Editing an antibody Fv against an Lrp/AsnC family regulator

The target is an Lrp/AsnC family transcriptional regulator from Actinomycetes.

Target sequence: MITGYRAIVDPAKLGLGITAHIRLRTSHAQLEQALALASRTPDITAIRRVTGEDCLLCDVHCSDARRLETIIDSLARFGPVTTALVLHDYSARALTPAPE

Starting Fv, with heavy (HC) and light (LC) chains each numbered sequentially: VH: QVQLVQSGAEVKKPGASVKVSCKAFGYTLTNSPIHWVRQAPGQGLEWVGWINPDYGNSRYAQKFQGRVTMTRDTSISTAYMELSRLRSDDTAVYYCARERKGENIYFDSWGQGTMVTVSS VL: DIQMTQSPSSVSASVGDRVTIACQASQYIDNQLNWYQQRPGKAPQLLIYAASNLQSGVPSRFSGSGSGTDFTLTINSLQPEDFATYYCQQDYESPFTFGGGTKLEIK

Predicted starting complex, target first:
Amino acid sequence: MITGYRAIVDPAKLGLGITAHIRLRTSHAQLEQALALASRTPDITAIRRVTGEDCLLCDVHCSDARRLETIIDSLARFGPVTTALVLHDYSARALTPAPE
Amino acid sequence: QVQLVQSGAEVKKPGASVKVSCKAFGYTLTNSPIHWVRQAPGQGLEWVGWINPDYGNSRYAQKFQGRVTMTRDTSISTAYMELSRLRSDDTAVYYCARERKGENIYFDSWGQGTMVTVSS
Amino acid sequence: DIQMTQSPSSVSASVGDRVTIACQASQYIDNQLNWYQQRPGKAPQLLIYAASNLQSGVPSRFSGSGSGTDFTLTINSLQPEDFATYYCQQDYESPFTFGGGTKLEIK
Repeated sequence: MITGYRAIVDPAKLGLGITAHIRLRTSHAQLEQALALASRTPDITAIRRVTGEDCLLCDVHCSDARRLETIIDSLARFGPVTTALVLHDYSARALTPAPE
Repeated sequence: QVQLVQSGAEVKKPGASVKVSCKAFGYTLTNSPIHWVRQAPGQGLEWVGWINPDYGNSRYAQKFQGRVTMTRDTSISTAYMELSRLRSDDTAVYYCARERKGENIYFDSWGQGTMVTVSS
Repeated sequence: DIQMTQSPSSVSASVGDRVTIACQASQYIDNQLNWYQQRPGKAPQLLIYAASNLQSGVPSRFSGSGSGTDFTLTINSLQPEDFATYYCQQDYESPFTFGGGTKLEIK
């Protein structure tokens, strides 16, 4: 079932020249606060809770390195942060149904 | 009934260190960051840094980097700020403050303050 | 660092007066500005968060407004307990800086 439609937009065309992935390790006690912060941060375009040590993965598209630093420092209040700056974004591929 | 209770006033000589404690009551210490803010006599408020009491990680204002260490002991619900190589201009009231649960960085509960006097 | 400039540095007013205190940020901070009241010998107390939201228990005579770089705290119909020093504080980026304060004195 199709759940929606979305244009694929080059973030650089919107003045968002920085793409990064932030991994936040946070405890159960602070997870709600961390999610609230991430959700209201406009530069964070996707948030995923992943397995291992109560981690959040945040996709970031922001204007410059100073803005990225601000986002990192804000998240760091809720636990250790690891940041990966995206150098190249290789095209995503279409979904393939699982074999029956 | 959140309450932050700080250790008593301290008098120190230049070059010494001071460690101020902040004991939390009425909430679980590890649920929110603790910030430290100081106020020199007759002056305004100056942010020193924060600690996440759960993981123990911290950030300090550049002015204090290398002289301040923030720690905690979760078993007694207490946060600490230690300032080393004290100078006369470190004379101030030092406050601990709890970051409001709910995303923003504002301080809804403050300790009563600890006066640190640095004099020769 | 974001510089927070408060004006005036002091103001004299009478009970019943309306007072306006300004706070200006050196750069854009959206609505991430908070206001504190500090009575002599006491710790600061939060009045307003996110520029315009009253903290629980704060009288409705206090109000805040502004966004971007220019913010205002307004106190309508001053009461004797309102004579204190007021500080703005930005929470947009570290270090979380405070304004220099505005001392409100009885005339």

Every structure and outcome here is a computer prediction, not a laboratory measurement.

Round 1 makes the edit HC E103->D in CDR-H3. The glutamate rests against target A36 and R40 and has a backbone hydrogen bond to R40. My read on the prediction: probably no real difference in affinity. The aspartate gains a salt bridge with R40 but no longer reaches A36, which may be an even trade. The starting Fv remains the parent sequence, the best design so far and the base for further edits.

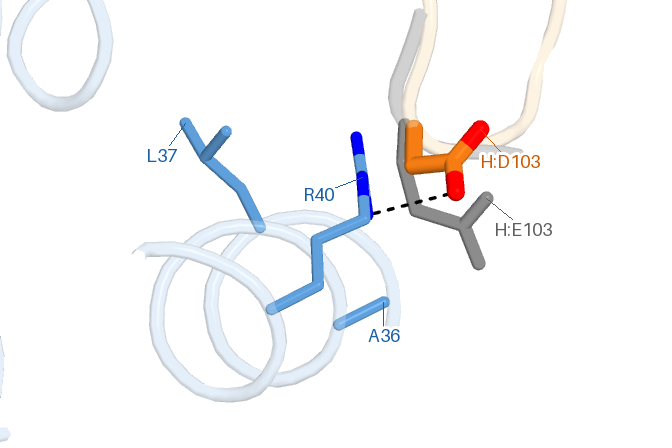
HC E103->D, with the old side chain in gray, the new one in orange, and target A36, L37 and R40 in blue. The close-ups each come from a single predicted structure, whose polar contacts are dashed; only those that persist from model to model count as bonds in the text.

Round 2 pairs HC Y55->F in CDR-H2 with HC I105->F in CDR-H3. The tyrosine lies across target R25, T26, S27, G79 and P80, hydrogen bonding to the backbone of T26 and S27, while the isoleucine touches target R77. Introducing the pair is predicted to raise binding greatly, and both edits enter the parent sequence. HC F55 covers the same patch without the hydrogen bonds, and HC F105 still meets R77. Contacts also appear elsewhere, with target A29, Q33 and F78. The loops may be seated more snugly, but neither edit can take the credit alone.

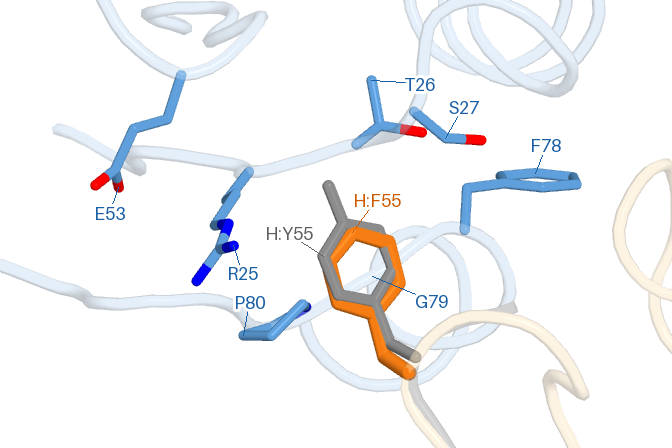
HC Y55->F among target residues including R25, T26, S27, G79 and P80.

Round 3 tries HC S32->L and HC H35->Q in CDR-H1. The serine hydrogen bonds to target Q33, and the histidine only grazes target R77. Grafting these onto the parent sequence loosens its modelled grip, so they are dropped. Leucine touches Q33 without a hydrogen bond, and glutamine stays at the fringe of R77. Nearby, HC T30 and N31 lose their holds on target Q30 and A29, although other contacts form. The bulkier leucine may displace the loop, but the glutamine could also contribute.

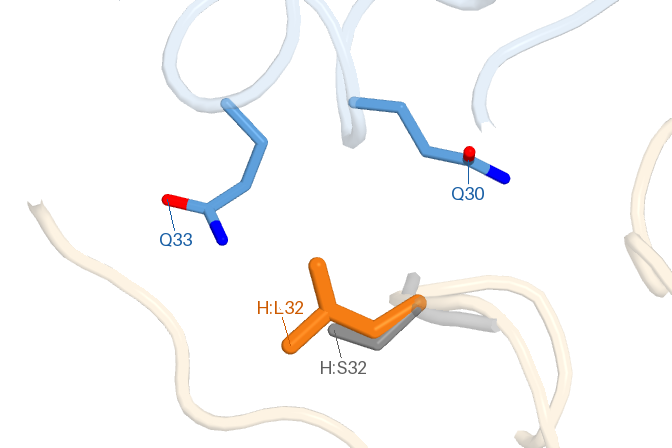
HC S32->L beside target Q30 and Q33.

Round 4 makes HC R100->S in CDR-H3, where the arginine engages target Q33 only through its backbone. With this edit the binder is expected to end up binding better, and serine joins the parent sequence. The backbone bond persists, while HC F105 moves from target R77 onto A36, L37 and F78, and HC K101 stops leaning on Q33. A smaller side chain plausibly lets the loop settle its phenylalanine onto a hydrophobic surface.

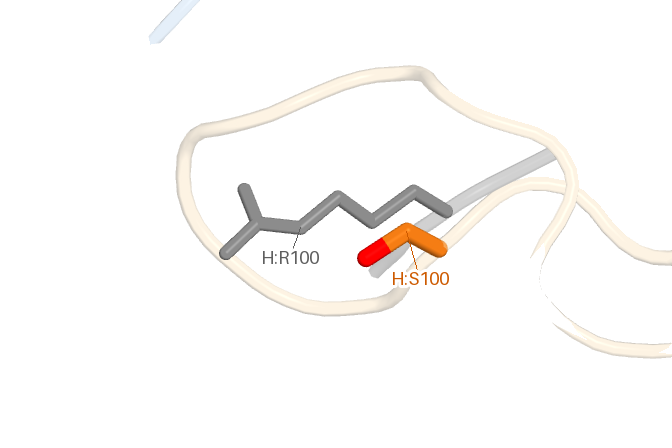
HC R100->S, with no target residue near enough to be drawn.

Round 5 tests HC K101->H, replacing a lysine that hydrogen bonds to the backbone of target A29. I read the predicted affinity as probably unchanged, and the parent sequence stands. Histidine instead touches and hydrogen bonds to target Q33, apparently exchanging one polar contact for another of similar worth.

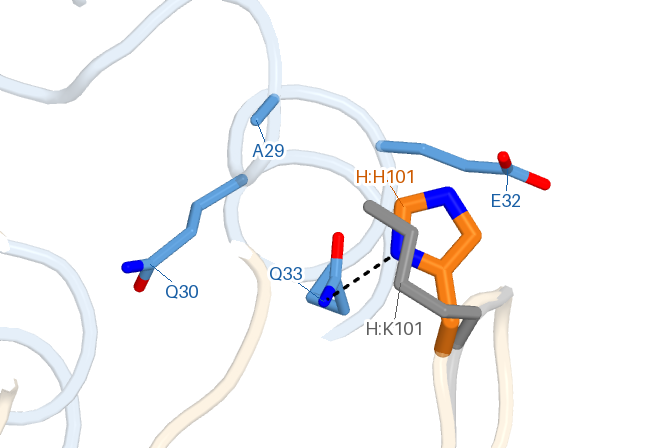
HC K101->H near target A29, Q30, E32 and Q33.

Round 6 makes HC W50->M in CDR-H2, where the tryptophan presses against target A76 and R77. Introducing methionine is predicted to lower binding sharply, so tryptophan stays. Methionine reaches R77 but not A76, and the hydrogen bond from HC S32 to target Q33 is among the other contacts lost. The broad, rigid ring likely supports this helix in a way that a thin, flexible chain cannot.

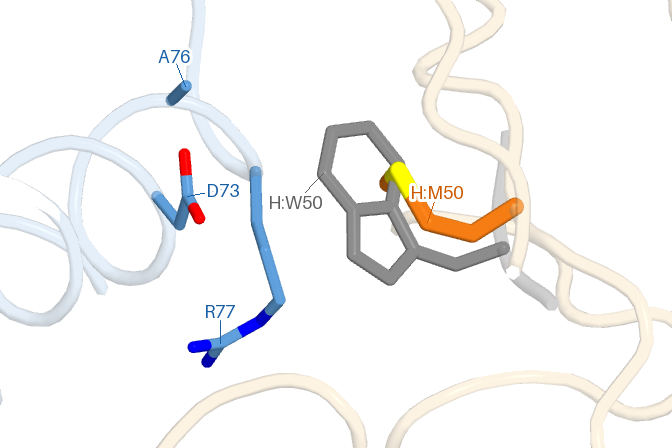
HC W50->M beside target D73, A76 and R77.

Round 7 combines HC F55->Y with HC R59->G in CDR-H2. The phenylalanine covers target R25 to S27, G79 and P80, and the arginine forms a salt bridge with target D73. Grafting both onto the parent sequence leaves its computed grip about the same, and neither is kept. Tyrosine covers much the same patch and bonds to the S27 backbone, while glycine makes no lasting contact. Either ring seems acceptable and the salt bridge dispensable, unless the two effects cancel.

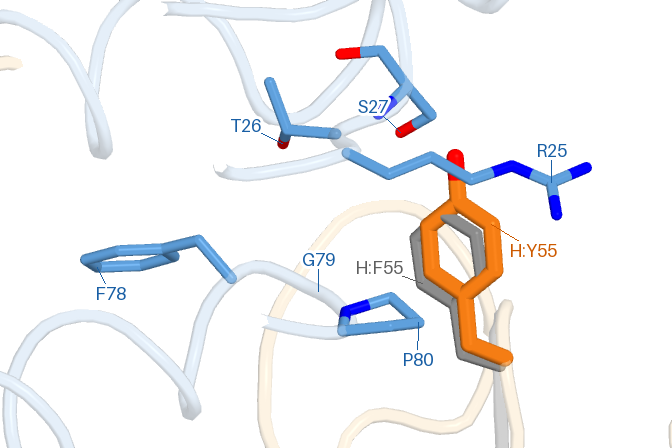
HC F55->Y against target R25 to S27 and F78 to P80.

Round 8 tries HC D54->N in CDR-H2, where the aspartate hydrogen bonds to target S27. In the model, the binder ends up binding about as well as before, so the parent sequence keeps aspartate. Asparagine only brushes target S27 and Q30, suggesting that neither the charge nor the hydrogen bond matters much.

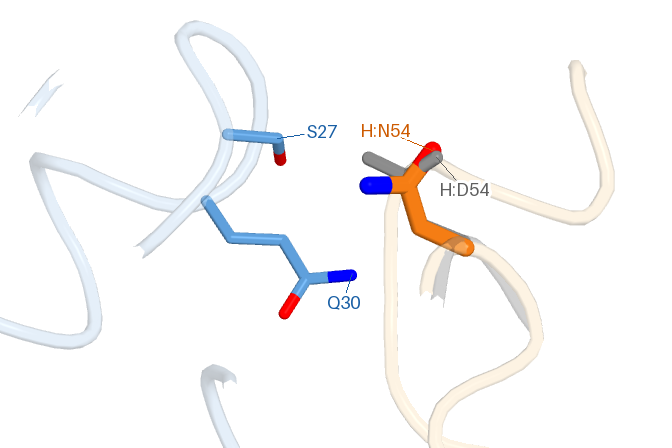
HC D54->N beside target S27 and Q30.

Round 9 pairs HC K101->L with LC Q32->E in CDR-L1. The lysine bonds to the backbone of target A29, and the glutamine lies against target R40. My read on this pair: probably no real change in predicted affinity, so neither goes forward. Leucine makes only glancing contact with target Q33, while glutamate adds a salt bridge to R40. That bridge may do little more than repay the cost of removing water from the two charges.

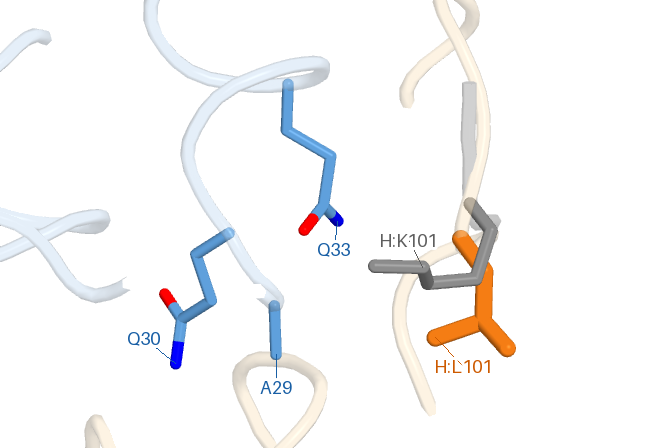
HC K101->L near target A29, Q30 and Q33.

Round 10 combines HC N31->D in CDR-H1 with HC E99->L in CDR-H3. The asparagine touches target A29, and the glutamate sits against target R77 and F78, forming a salt bridge with R77. Introducing both is expected to raise binding, and they join the parent sequence. Aspartate still touches A29, leucine still meets R77 and F78, and LC D91 now supplies the salt bridge to R77. Leucine may suit the hydrophobic surroundings of F78 while the light chain balances the charge, though the edits are not tested separately.

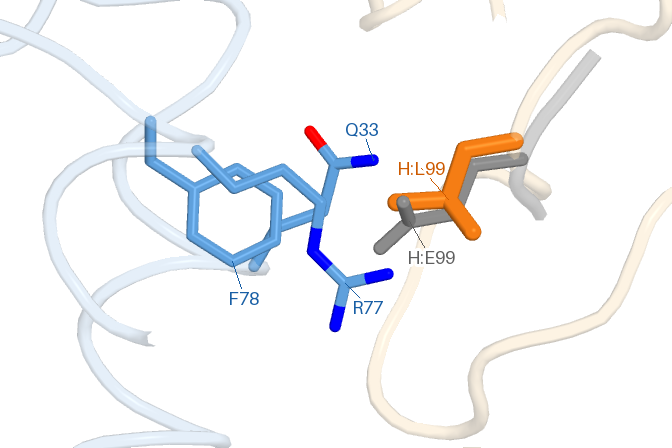
HC E99->L beside target Q33, R77 and F78.

Round 11 makes HC E103->K. The glutamate touches target A36, bonds through its backbone to target R40, and sits near the like charge of target E32. Grafting in lysine leaves the modelled grip essentially unchanged, and the parent sequence stands. Lysine keeps both contacts and rests against E32. Reversing the charge achieves so little that the repulsion is probably weak.

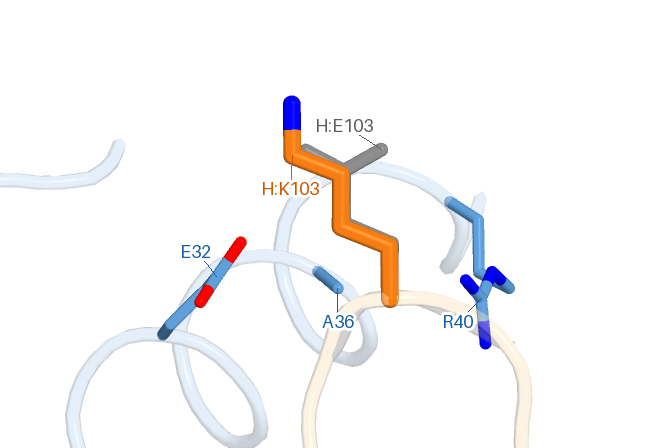
HC E103->K near target E32, A36 and R40.

Round 12 tests HC K101->F, again replacing the lysine that bonds to the backbone of target A29. The binder is predicted to end up binding much as before, so lysine stays. The ring merely skims target Q33. With histidine and leucine also tolerated, this side chain seems to contribute little.

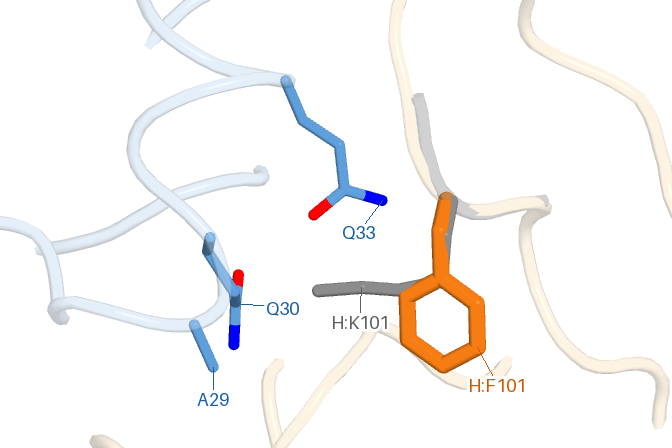
HC K101->F near target A29, Q30 and Q33.

Round 13 makes HC F55->E, replacing the ring that spans target R25 to S27, G79 and P80. My read on the computed result: probably a large loss in affinity, so the edit is dropped. Glutamate forms a salt bridge with R25 but otherwise touches only P80. HC D54 loses its bond to target S27, and HC L99 and LC D91 lose their contacts with target R77. A charge pair apparently cannot replace a flat ring over this strand and these loops.

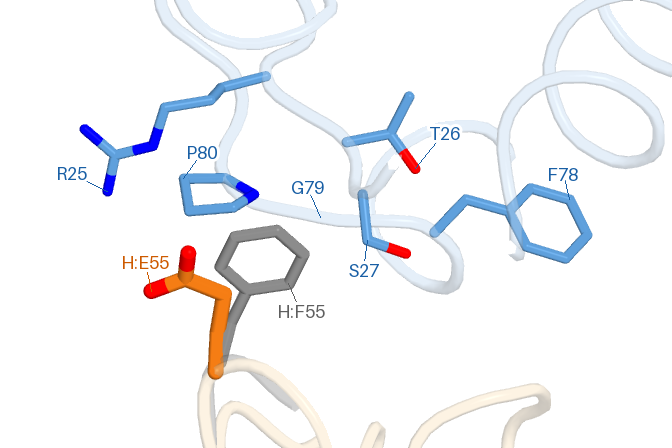
HC F55->E against target R25 to S27 and F78 to P80.

Round 14 pairs HC F55->Y with HC N57->P in CDR-H2. The phenylalanine covers that same patch, and the asparagine hydrogen bonds to the backbone of target A76. Grafting these onto the parent sequence greatly loosens its predicted grip, and both are discarded. No reliable bound arrangement emerges, so contacts cannot explain the result. Since tyrosine is tolerated in round 7, suspicion falls on proline, which cannot donate a hydrogen bond and may distort the loop.

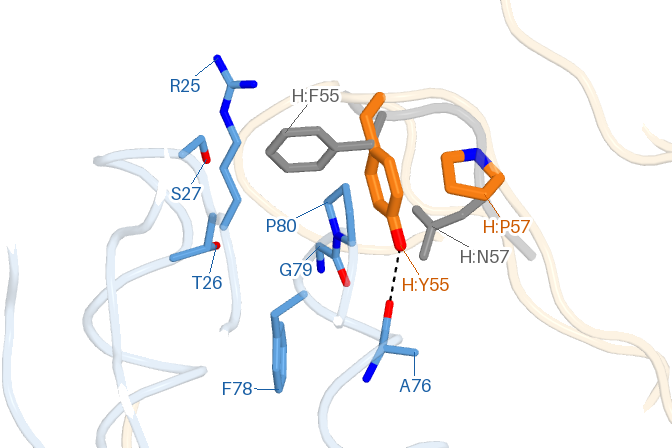
HC F55->Y and HC N57->P with target R25 to S27, A76 and F78 to P80.

Round 15 combines HC D54->E with HC E103->K. The aspartate bonds to target S27, while the glutamate contacts target A36 and R40, close to E32. As for this pair, modelled binding ends up about where it was, and the parent sequence is retained. HC E54 touches S27 without the hydrogen bond, and HC K103 makes the same contacts as in round 11. Both positions appear forgiving.

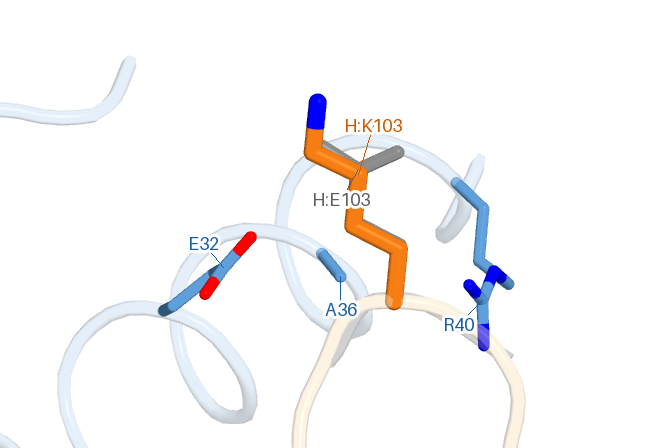
HC E103->K beside target E32, A36 and R40.

The best design overall is the parent sequence from round 10, carrying HC N31->D, Y55->F, E99->L, R100->S and I105->F. It is predicted to bind far better than the start, with a confidently modelled interface.

Final sequence: VH: QVQLVQSGAEVKKPGASVKVSCKAFGYTLTDSPIHWVRQAPGQGLEWVGWINPDFGNSRYAQKFQGRVTMTRDTSISTAYMELSRLRSDDTAVYYCARLSKGENFYFDSWGQGTMVTVSS VL: DIQMTQSPSSVSASVGDRVTIACQASQYIDNQLNWYQQRPGKAPQLLIYAASNLQSGVPSRFSGSGSGTDFTLTINSLQPEDFATYYCQQDYESPFTFGGGTKLEIK

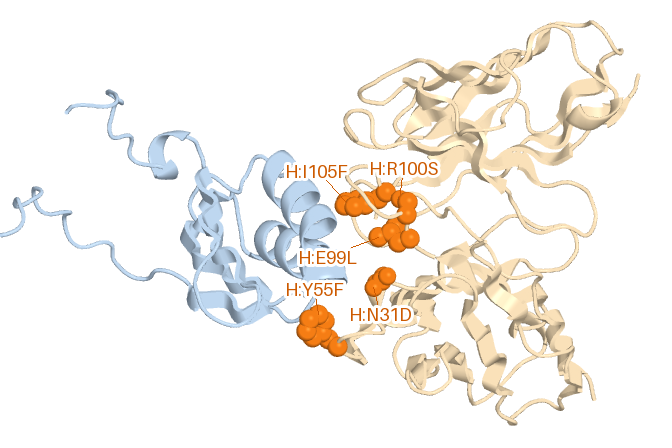
The whole final complex, with the target in pale blue, the binder in pale orange, and side chains that differ from the start as orange spheres.

Against this target, the predictions favor aromatic anchors in CDR-H2: tryptophan at HC 50 against target A76 and R77, and phenylalanine or tyrosine at HC 55 over target R25 to S27, G79 and P80. In CDR-H3 they favor a small serine at HC 100 and hydrophobic side chains around target F78, with LC D91 pairing with target R77. Leucine at HC 99 and phenylalanine at HC 105 provide that hydrophobic surface, though the evidence for each comes from a paired edit.

HC 54, 101 and 103 accept the alternatives tried, and an extra salt bridge to target R40 brings no clear predicted gain. The changes to avoid are giving up the ring at HC 50 or 55 and, less certainly, placing proline at HC 57 or replacing HC S32 and H35 together.